Editing a nanobody against a Microscilla SCP-2 protein

The target was an SCP-2 sterol transfer family protein from Microscilla, possibly a single domain of it.

Target sequence: MEEKDVTPTQIFDTLAIRFREAKALEHKIDSNLHFTLTDQTKGNYLYTVKVQNGKLEVKTGHHNKPTCTVRTKAQTYVDVNLGKTKPQMAIMLGKIKVSNLPEMFLFAQLFEKFTLDYVK

Starting nanobody, numbered sequentially along the chain: QVQLQESGGGLVQAGGSLRLSCAASGHTFYIDVMGWFRQAPGKEREFVGAIDIDTDTTSYADSVKDRFTISRDNAKNTVYLEMNNLKPEDTAVYYCAALGFDRRFRGSELGWLYWGQGTQVTVSS

A model of the two together, with the target as the first chain:
Amino acid sequence: MEEKDVTPTQIFDTLAIRFREAKALEHKIDSNLHFTLTDQTKGNYLYTVKVQNGKLEVKTGHHNKPTCTVRTKAQTYVDVNLGKTKPQMAIMLGKIKVSNLPEMFLFAQLFEKFTLDYVK
Amino acid sequence: QVQLQESGGGLVQAGGSLRLSCAASGHTFYIDVMGWFRQAPGKEREFVGAIDIDTDTTSYADSVKDRFTISRDNAKNTVYLEMNNLKPEDTAVYYCAALGFDRRFRGSELGWLYWGQGTQVTVSS
């Protein structure tokens, strides 16, 4: 798969195989993240990612009360996961809106980095 | 915890130049990105520019592009904002910001956005 073909859906579909259960248990993670990834032509991608008691749940749409919300363009999200855009710079520039920065950065550490090898 | 202290503000005539400094302390933390923001009376705080500490890559708001330059001292935890061809509309309190991570936690990167106290820049016509 080429980088230009990567979609948010594909990235979210890999979360389960990238999940670091031991780290989630170590930090006693109890998080419910809402992602809103905007796309002017394809429409918005909405996801809920819940981590509780070392268990991961990924669903489309927004479910339950969020502990952290993340809003950005779909392409920005893809570029971050491909390593093309540094999330810290994107946050400073206002391209990624996050309601709870410490939680978002800790959440990111609960998963092995995305690579094209995970797709398919 | 990161502490940020801005300096170098003051009164300058239009067309003039000024250099702001932002010194960061709390060296047990990793600072990844530093930026400058400003807030004019009665307005919301707005982005001015930022620098990636690892790569020295910079980005600027359109309103200050080509007039303002962000740089840093490799030997110091200090970032500069060089402001040239200043205009009355550049009048504001300028704030330094940093996105920093606490490295004391075991493999944890708890990222925070830190702010300085601000320094006043006044550009007279």

All structures and binding outcomes here were computed predictions, not measurements.

Variant 1. With L99I and G111A in CDR3, predicted affinity came out ahead of the starting design. Ile99 kept leucine's contacts with target Gln88 and Ile91 but traded Phe105 for Met92, which binder Leu113 stopped packing against. Ala111's methyl group settled on target Phe105, which glycine had only grazed. The pair plausibly fitted this greasy patch more snugly, and both edits were carried forward.

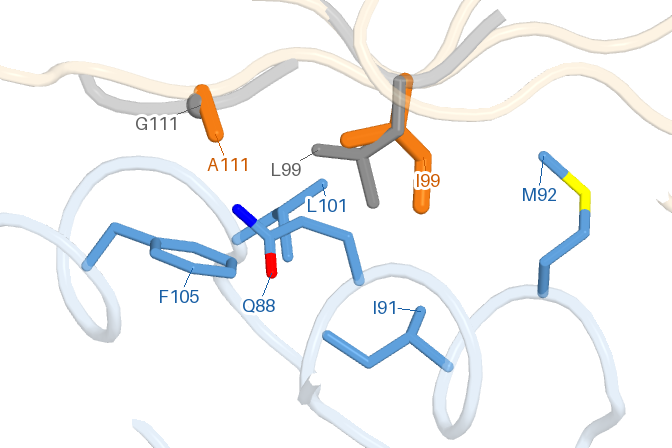
L99I and G111A beside target Gln88, Ile91, Met92, Leu101 and Phe105, with old side chains gray, new ones orange and target residues blue. Only one of the repeated predictions is pictured each time, with dashes for its possible hydrogen bonds; only those that persist from model to model count as bonds in the text.

Variant 2. Under A50L, S59E, G107S and E109Q, the modelled interaction was strongly disfavoured. In CDR2, Leu50 extended alanine's contact with target Met89 to Met92 and Leu93, while Glu59 stayed on Leu93. In CDR3, Ser107 gained a backbone hydrogen bond to target Lys23, and position 109 kept its own to target Gln109. These contacts did not explain the drop, and the edits were discarded.

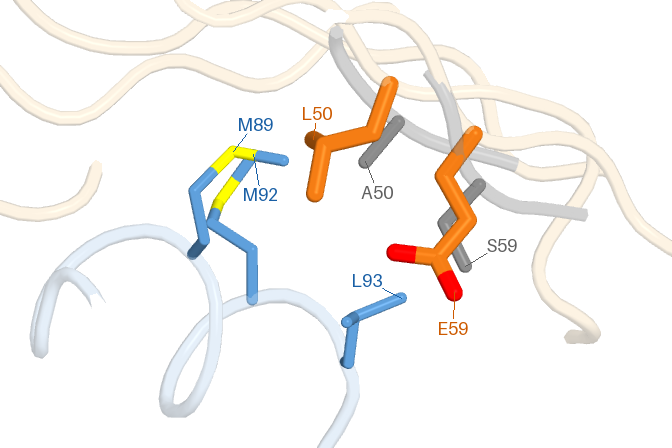
A50L and S59E beside target Met89, Met92 and Leu93.

Variant 3. As a result of D32Y, I51F, S108K and L110I, predicted affinity decreased. Tyr32 in CDR1 gave up aspartate's salt bridge to target Lys86 and hydrogen bond to Gln88, a likely cost. Lys108 swapped a backbone hydrogen bond to target Gln109 for packing on His27 and Leu106, and Ile110 shifted from Leu106 to Pro102. Position 51 remained peripheral, while binder Phe101 lost its packing. Nothing was kept.

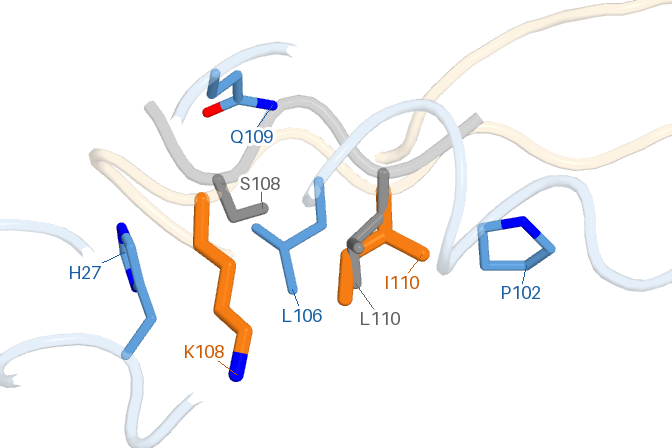
S108K and L110I beside target His27, Pro102, Leu106 and Gln109.

Variant 4. After S108L alone, modelled binding moved upward from the running best. Serine had made a backbone hydrogen bond to target Gln109; leucine instead lay against Lys23, His27, Leu106 and Gln109. Even polar side chains offer nonpolar surface, and covering it apparently outweighed losing both that bond and binder Leu110's contact with target Leu106. The edit was carried forward.

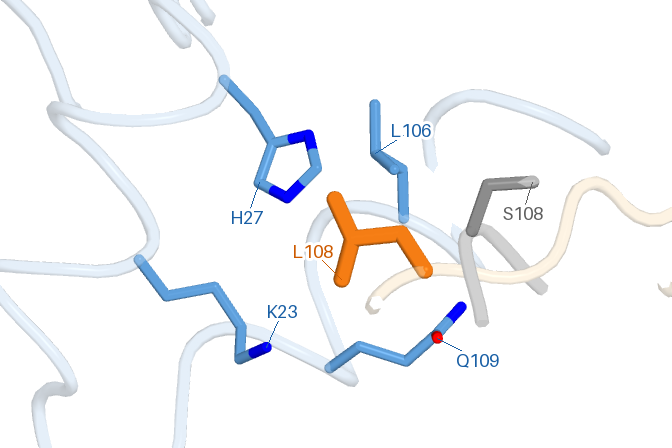
S108L beside target Lys23, His27, Leu106 and Gln109.

Variant 5. The model suggested that R104Y, F105G, L110I and W112H enhanced recognition of the target. Tyr104 reached target Leu106, where arginine had found no stable partner, and Ile110 packed on Pro102 and Leu106, improving on leucine's glancing touch. Gly105 replaced a phenylalanine with no lasting contact, while His112 largely gave up tryptophan's hold on target Pro102. Binder Phe47 and Ala50 also gained target Met92. Better hydrophobic coverage may have helped, though no edit could be credited alone. All four were carried forward.

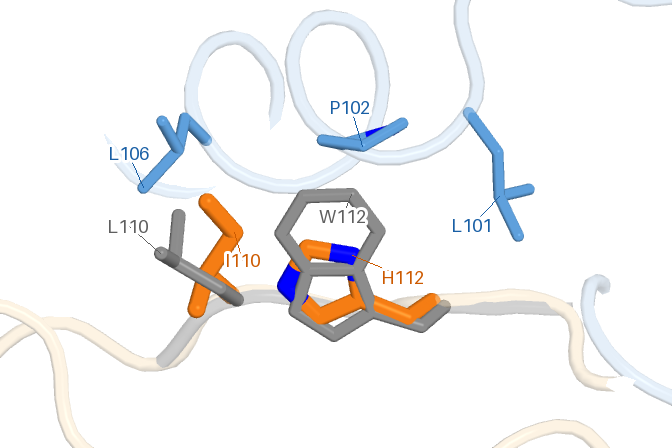
W112H and L110I beside target Leu101, Pro102 and Leu106.

Variant 6. With A98K and E109D, predicted affinity fell behind the running best. Position 98 still only brushed target Met92, and the shorter Asp109 preserved the backbone hydrogen bond to target Gln109. Elsewhere, binder Gly107 gained a backbone bond to Lys23, but Asp32 and Ala97 lost packing on target Gln88 and Met92, respectively. The cost may have been indirect, and neither edit stayed.

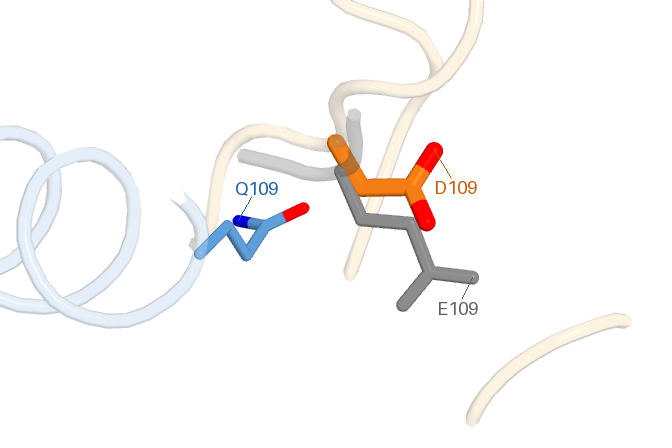
E109D beside target Gln109.

Variant 7. Under G35Q and I110Y, binding was predicted to be heavily disfavoured. The variant could not be placed reliably on the target, so its contacts were unknown. Gly35 in CDR1 had sat at the edge of target Met92, and Ile110 against Pro102 and Leu106. Either larger replacement might have crowded the interface, and both were dropped.

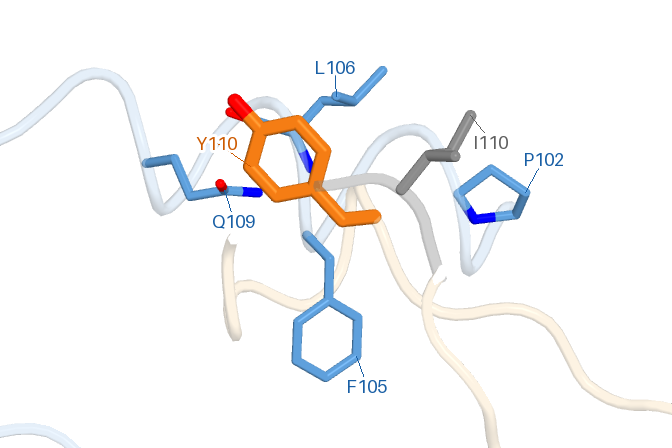
I110Y laid onto the earlier design's pose, beside target Pro102, Phe105, Leu106 and Gln109.

Variant 8. After F101L and G107D, computed affinity held about steady. The binder's new Leu101 kept target Phe105 but lost Gln88. Asp107, replacing a barely engaged glycine, formed a salt bridge with target Lys23 and a hydrogen bond to His27, yet sat near the like-charged Glu26. Binder Arg106 lost its backbone bond to His27, while Ile99 gained target Leu101. Gains and losses seemingly cancelled, and the running best stood.

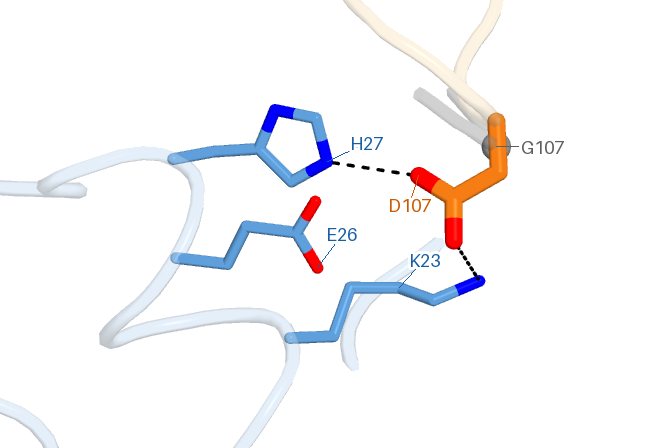
G107D beside target Lys23, Glu26 and His27.

Variant 9. Following A97Y and I110F, modelled binding moved sharply downward, with no trustworthy bound arrangement. Ala97 had rested on target Met92, and Ile110 on Pro102 and Leu106. This second aromatic at 110 suggested limited room there, although each had arrived alongside another enlargement. Both edits were discarded.

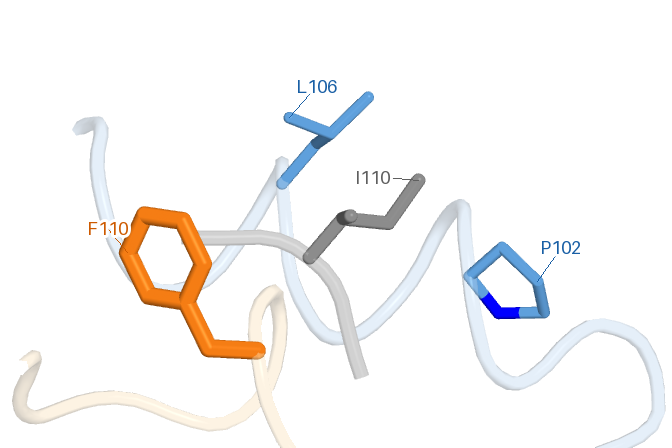
I110F beside target Pro102 and Leu106.

Variant 10. The model suggested that I51M, A97Y, L108V and A111L greatly hindered recognition. Met51 stayed marginal, Tyr97 still met target Met92, and Leu111 added target Leu101 to Phe105. The shorter Val108 no longer reached target Gln109. Despite new contacts elsewhere, binder Asp32, Ile99 and Tyr104 lost packing on Gln88, Ile91 and Leu106, respectively. Extra bulk at 97 or 111 may have shifted the fit. None was retained.

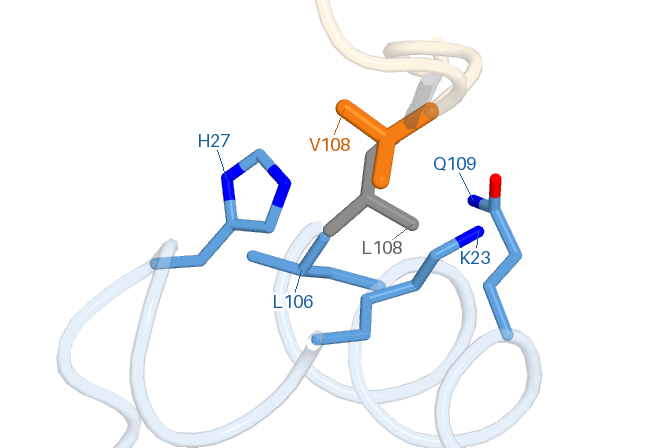
L108V beside target Lys23, His27, Leu106 and Gln109.

Variant 11. With S59E alone, predicted affinity came out roughly even with the running best. Glutamate kept serine's contact with target Leu93 and added Met89, but neither hydrophobic residue could complement its charge. The result made S59E an unlikely sole cause of variant 2's drop. Ser59 stayed.

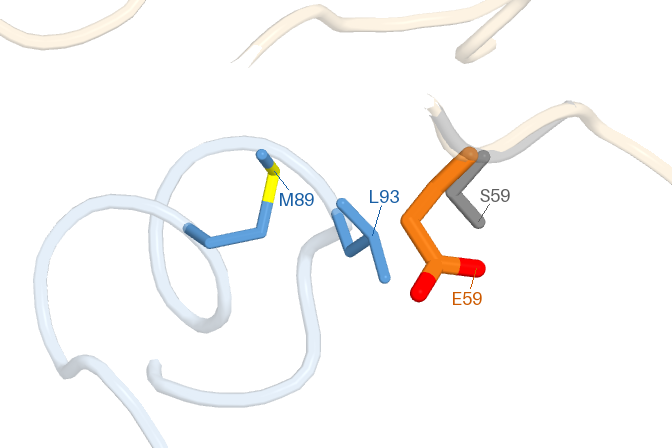
S59E beside target Met89 and Leu93.

Variant 12. Under I99W, Y104S, G105Y and L113I, the computed interaction was strongly disfavoured. Trp99 kept target Gln88 and Ile91 and reached Leu101 and Phe105, but left Met92, as did binder Ala50 and Ala97. Ser104 lost tyrosine's contact with target Leu106, Tyr105 found no steady partner, and Ile113 remained peripheral. Binder Ile110 also slipped off Pro102. Uncovering these hydrophobic residues probably hurt, and the set was dropped.

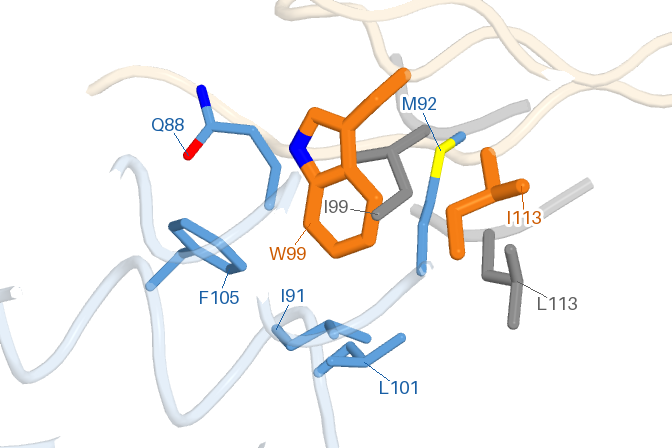
I99W and L113I beside target Gln88, Ile91, Met92, Leu101 and Phe105.

Variant 13. As a result of I99V and L113Q, expected affinity decreased. Valine, one carbon shorter than isoleucine, held target Gln88 but lost Ile91 and Met92. Gln113 skimmed target Met92 and Leu101 much as leucine had, while binder Ala50 lost Met92. Underfilling at 99 seemed the likelier cause, though it was not isolated. Neither edit stayed.

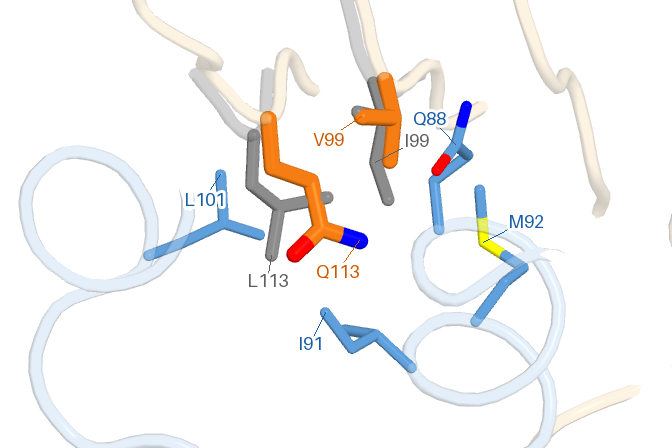
I99V and L113Q beside target Gln88, Ile91, Met92 and Leu101.

Variant 14. After D32A, V33S, S59F and F101S, modelled binding moved downward. Ala32 forfeited the salt bridge to target Lys86 and the hydrogen bond to Gln88. Ser33 only grazed target Gln88, Met89 and Met92, where valine had packed, and Ser101 lost the ring's packing on Gln88 and Phe105. Phe59 added target Met89 to Leu93, apparently too little compensation. All four were discarded.

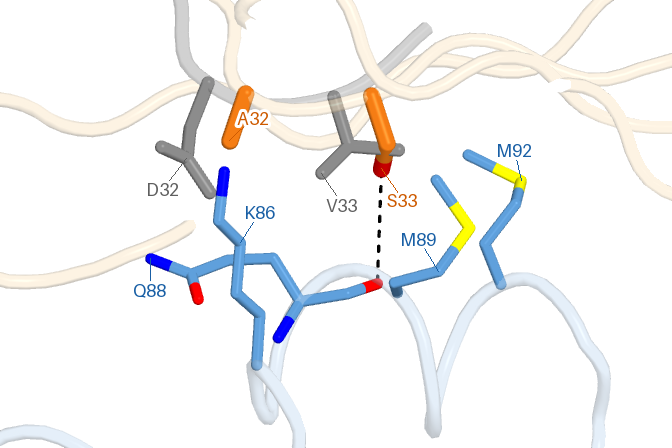
V33S and D32A beside target Lys86, Gln88, Met89 and Met92.

Variant 15. The model suggested that F101H and A111P hindered recognition. The more polar His101 made no stable contact, whereas phenylalanine had covered target Gln88 and Phe105. Pro111 retained alanine's contact with target Phe105. Lost packing at 101 was a plausible cause, though proline might also have strained the loop. Neither was kept.

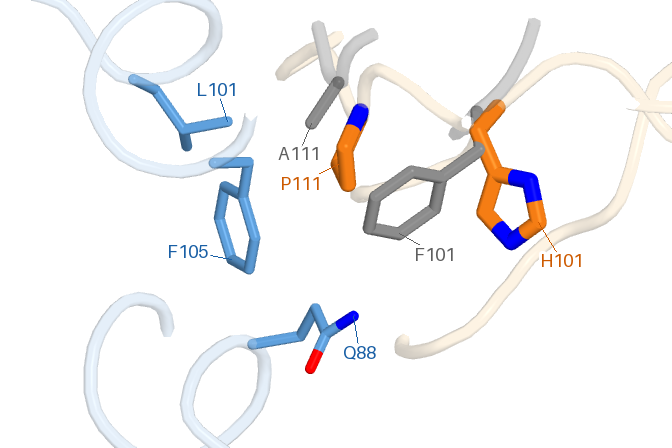
A111P and F101H beside target Gln88, Leu101 and Phe105.

Variant 16. With S59T, predicted affinity came out about level with the running best. Threonine sat on target Leu93 just as serine had. Binder Arg106 gained a salt bridge to target Glu26, while Ala50 lost Met92. Position 59 again appeared tolerant, and the edit was not adopted.

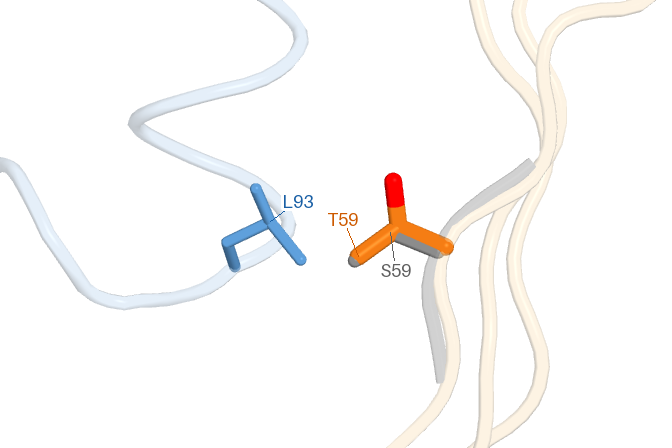
S59T beside target Leu93.

The overall best was variant 5, carrying L99I, R104Y, F105G, S108L, L110I, G111A and W112H. Its interface was modelled with confidence, and its predicted binding was far better than the starting design's.

Final sequence: QVQLQESGGGLVQAGGSLRLSCAASGHTFYIDVMGWFRQAPGKEREFVGAIDIDTDTTSYADSVKDRFTISRDNAKNTVYLEMNNLKPEDTAVYYCAAIGFDRYGRGLEIAHLYWGQGTQVTVSS

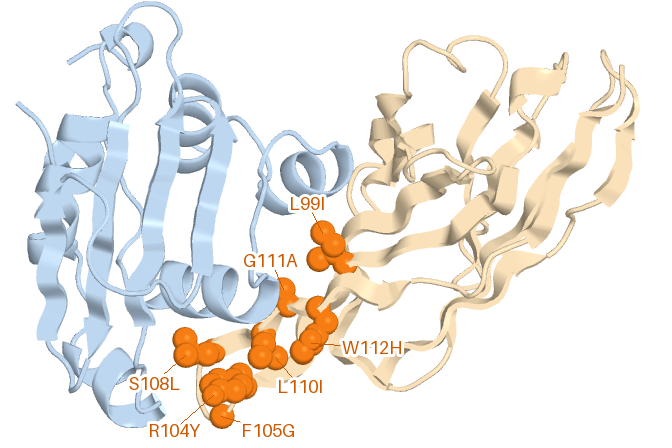
The whole final complex, with the target pale blue, the binder pale orange and side chains differing from the start as orange spheres.

For this target, the predictions favoured close hydrophobic packing on its helices. Binder Val33, Phe37, Phe47, Ala50, Ala97 and Ile99 surrounded target Met92 and its neighbours, with the medium-sized isoleucine faring better at 99 than variants bearing valine or tryptophan. Target Phe105 suited a hydrophobic residue at binder 101 and a small alanine at 111. Target Leu106 was covered by binder Tyr104, Leu108 and Ile110, and leucine at 108 was the only gain traced to a single edit. At the edges, acidic Asp32 and Asp52 paired with target Lys86, while the backbone at binder 106 and 109 bonded to target His27 and Gln109.

The predictions gave little reason to tune position 59. They went against variants that removed the acid at 32, put polar residues at 33 or 101, enlarged 35, 50 or 97, or placed an aromatic at 110, although each of those warnings came from combined edits.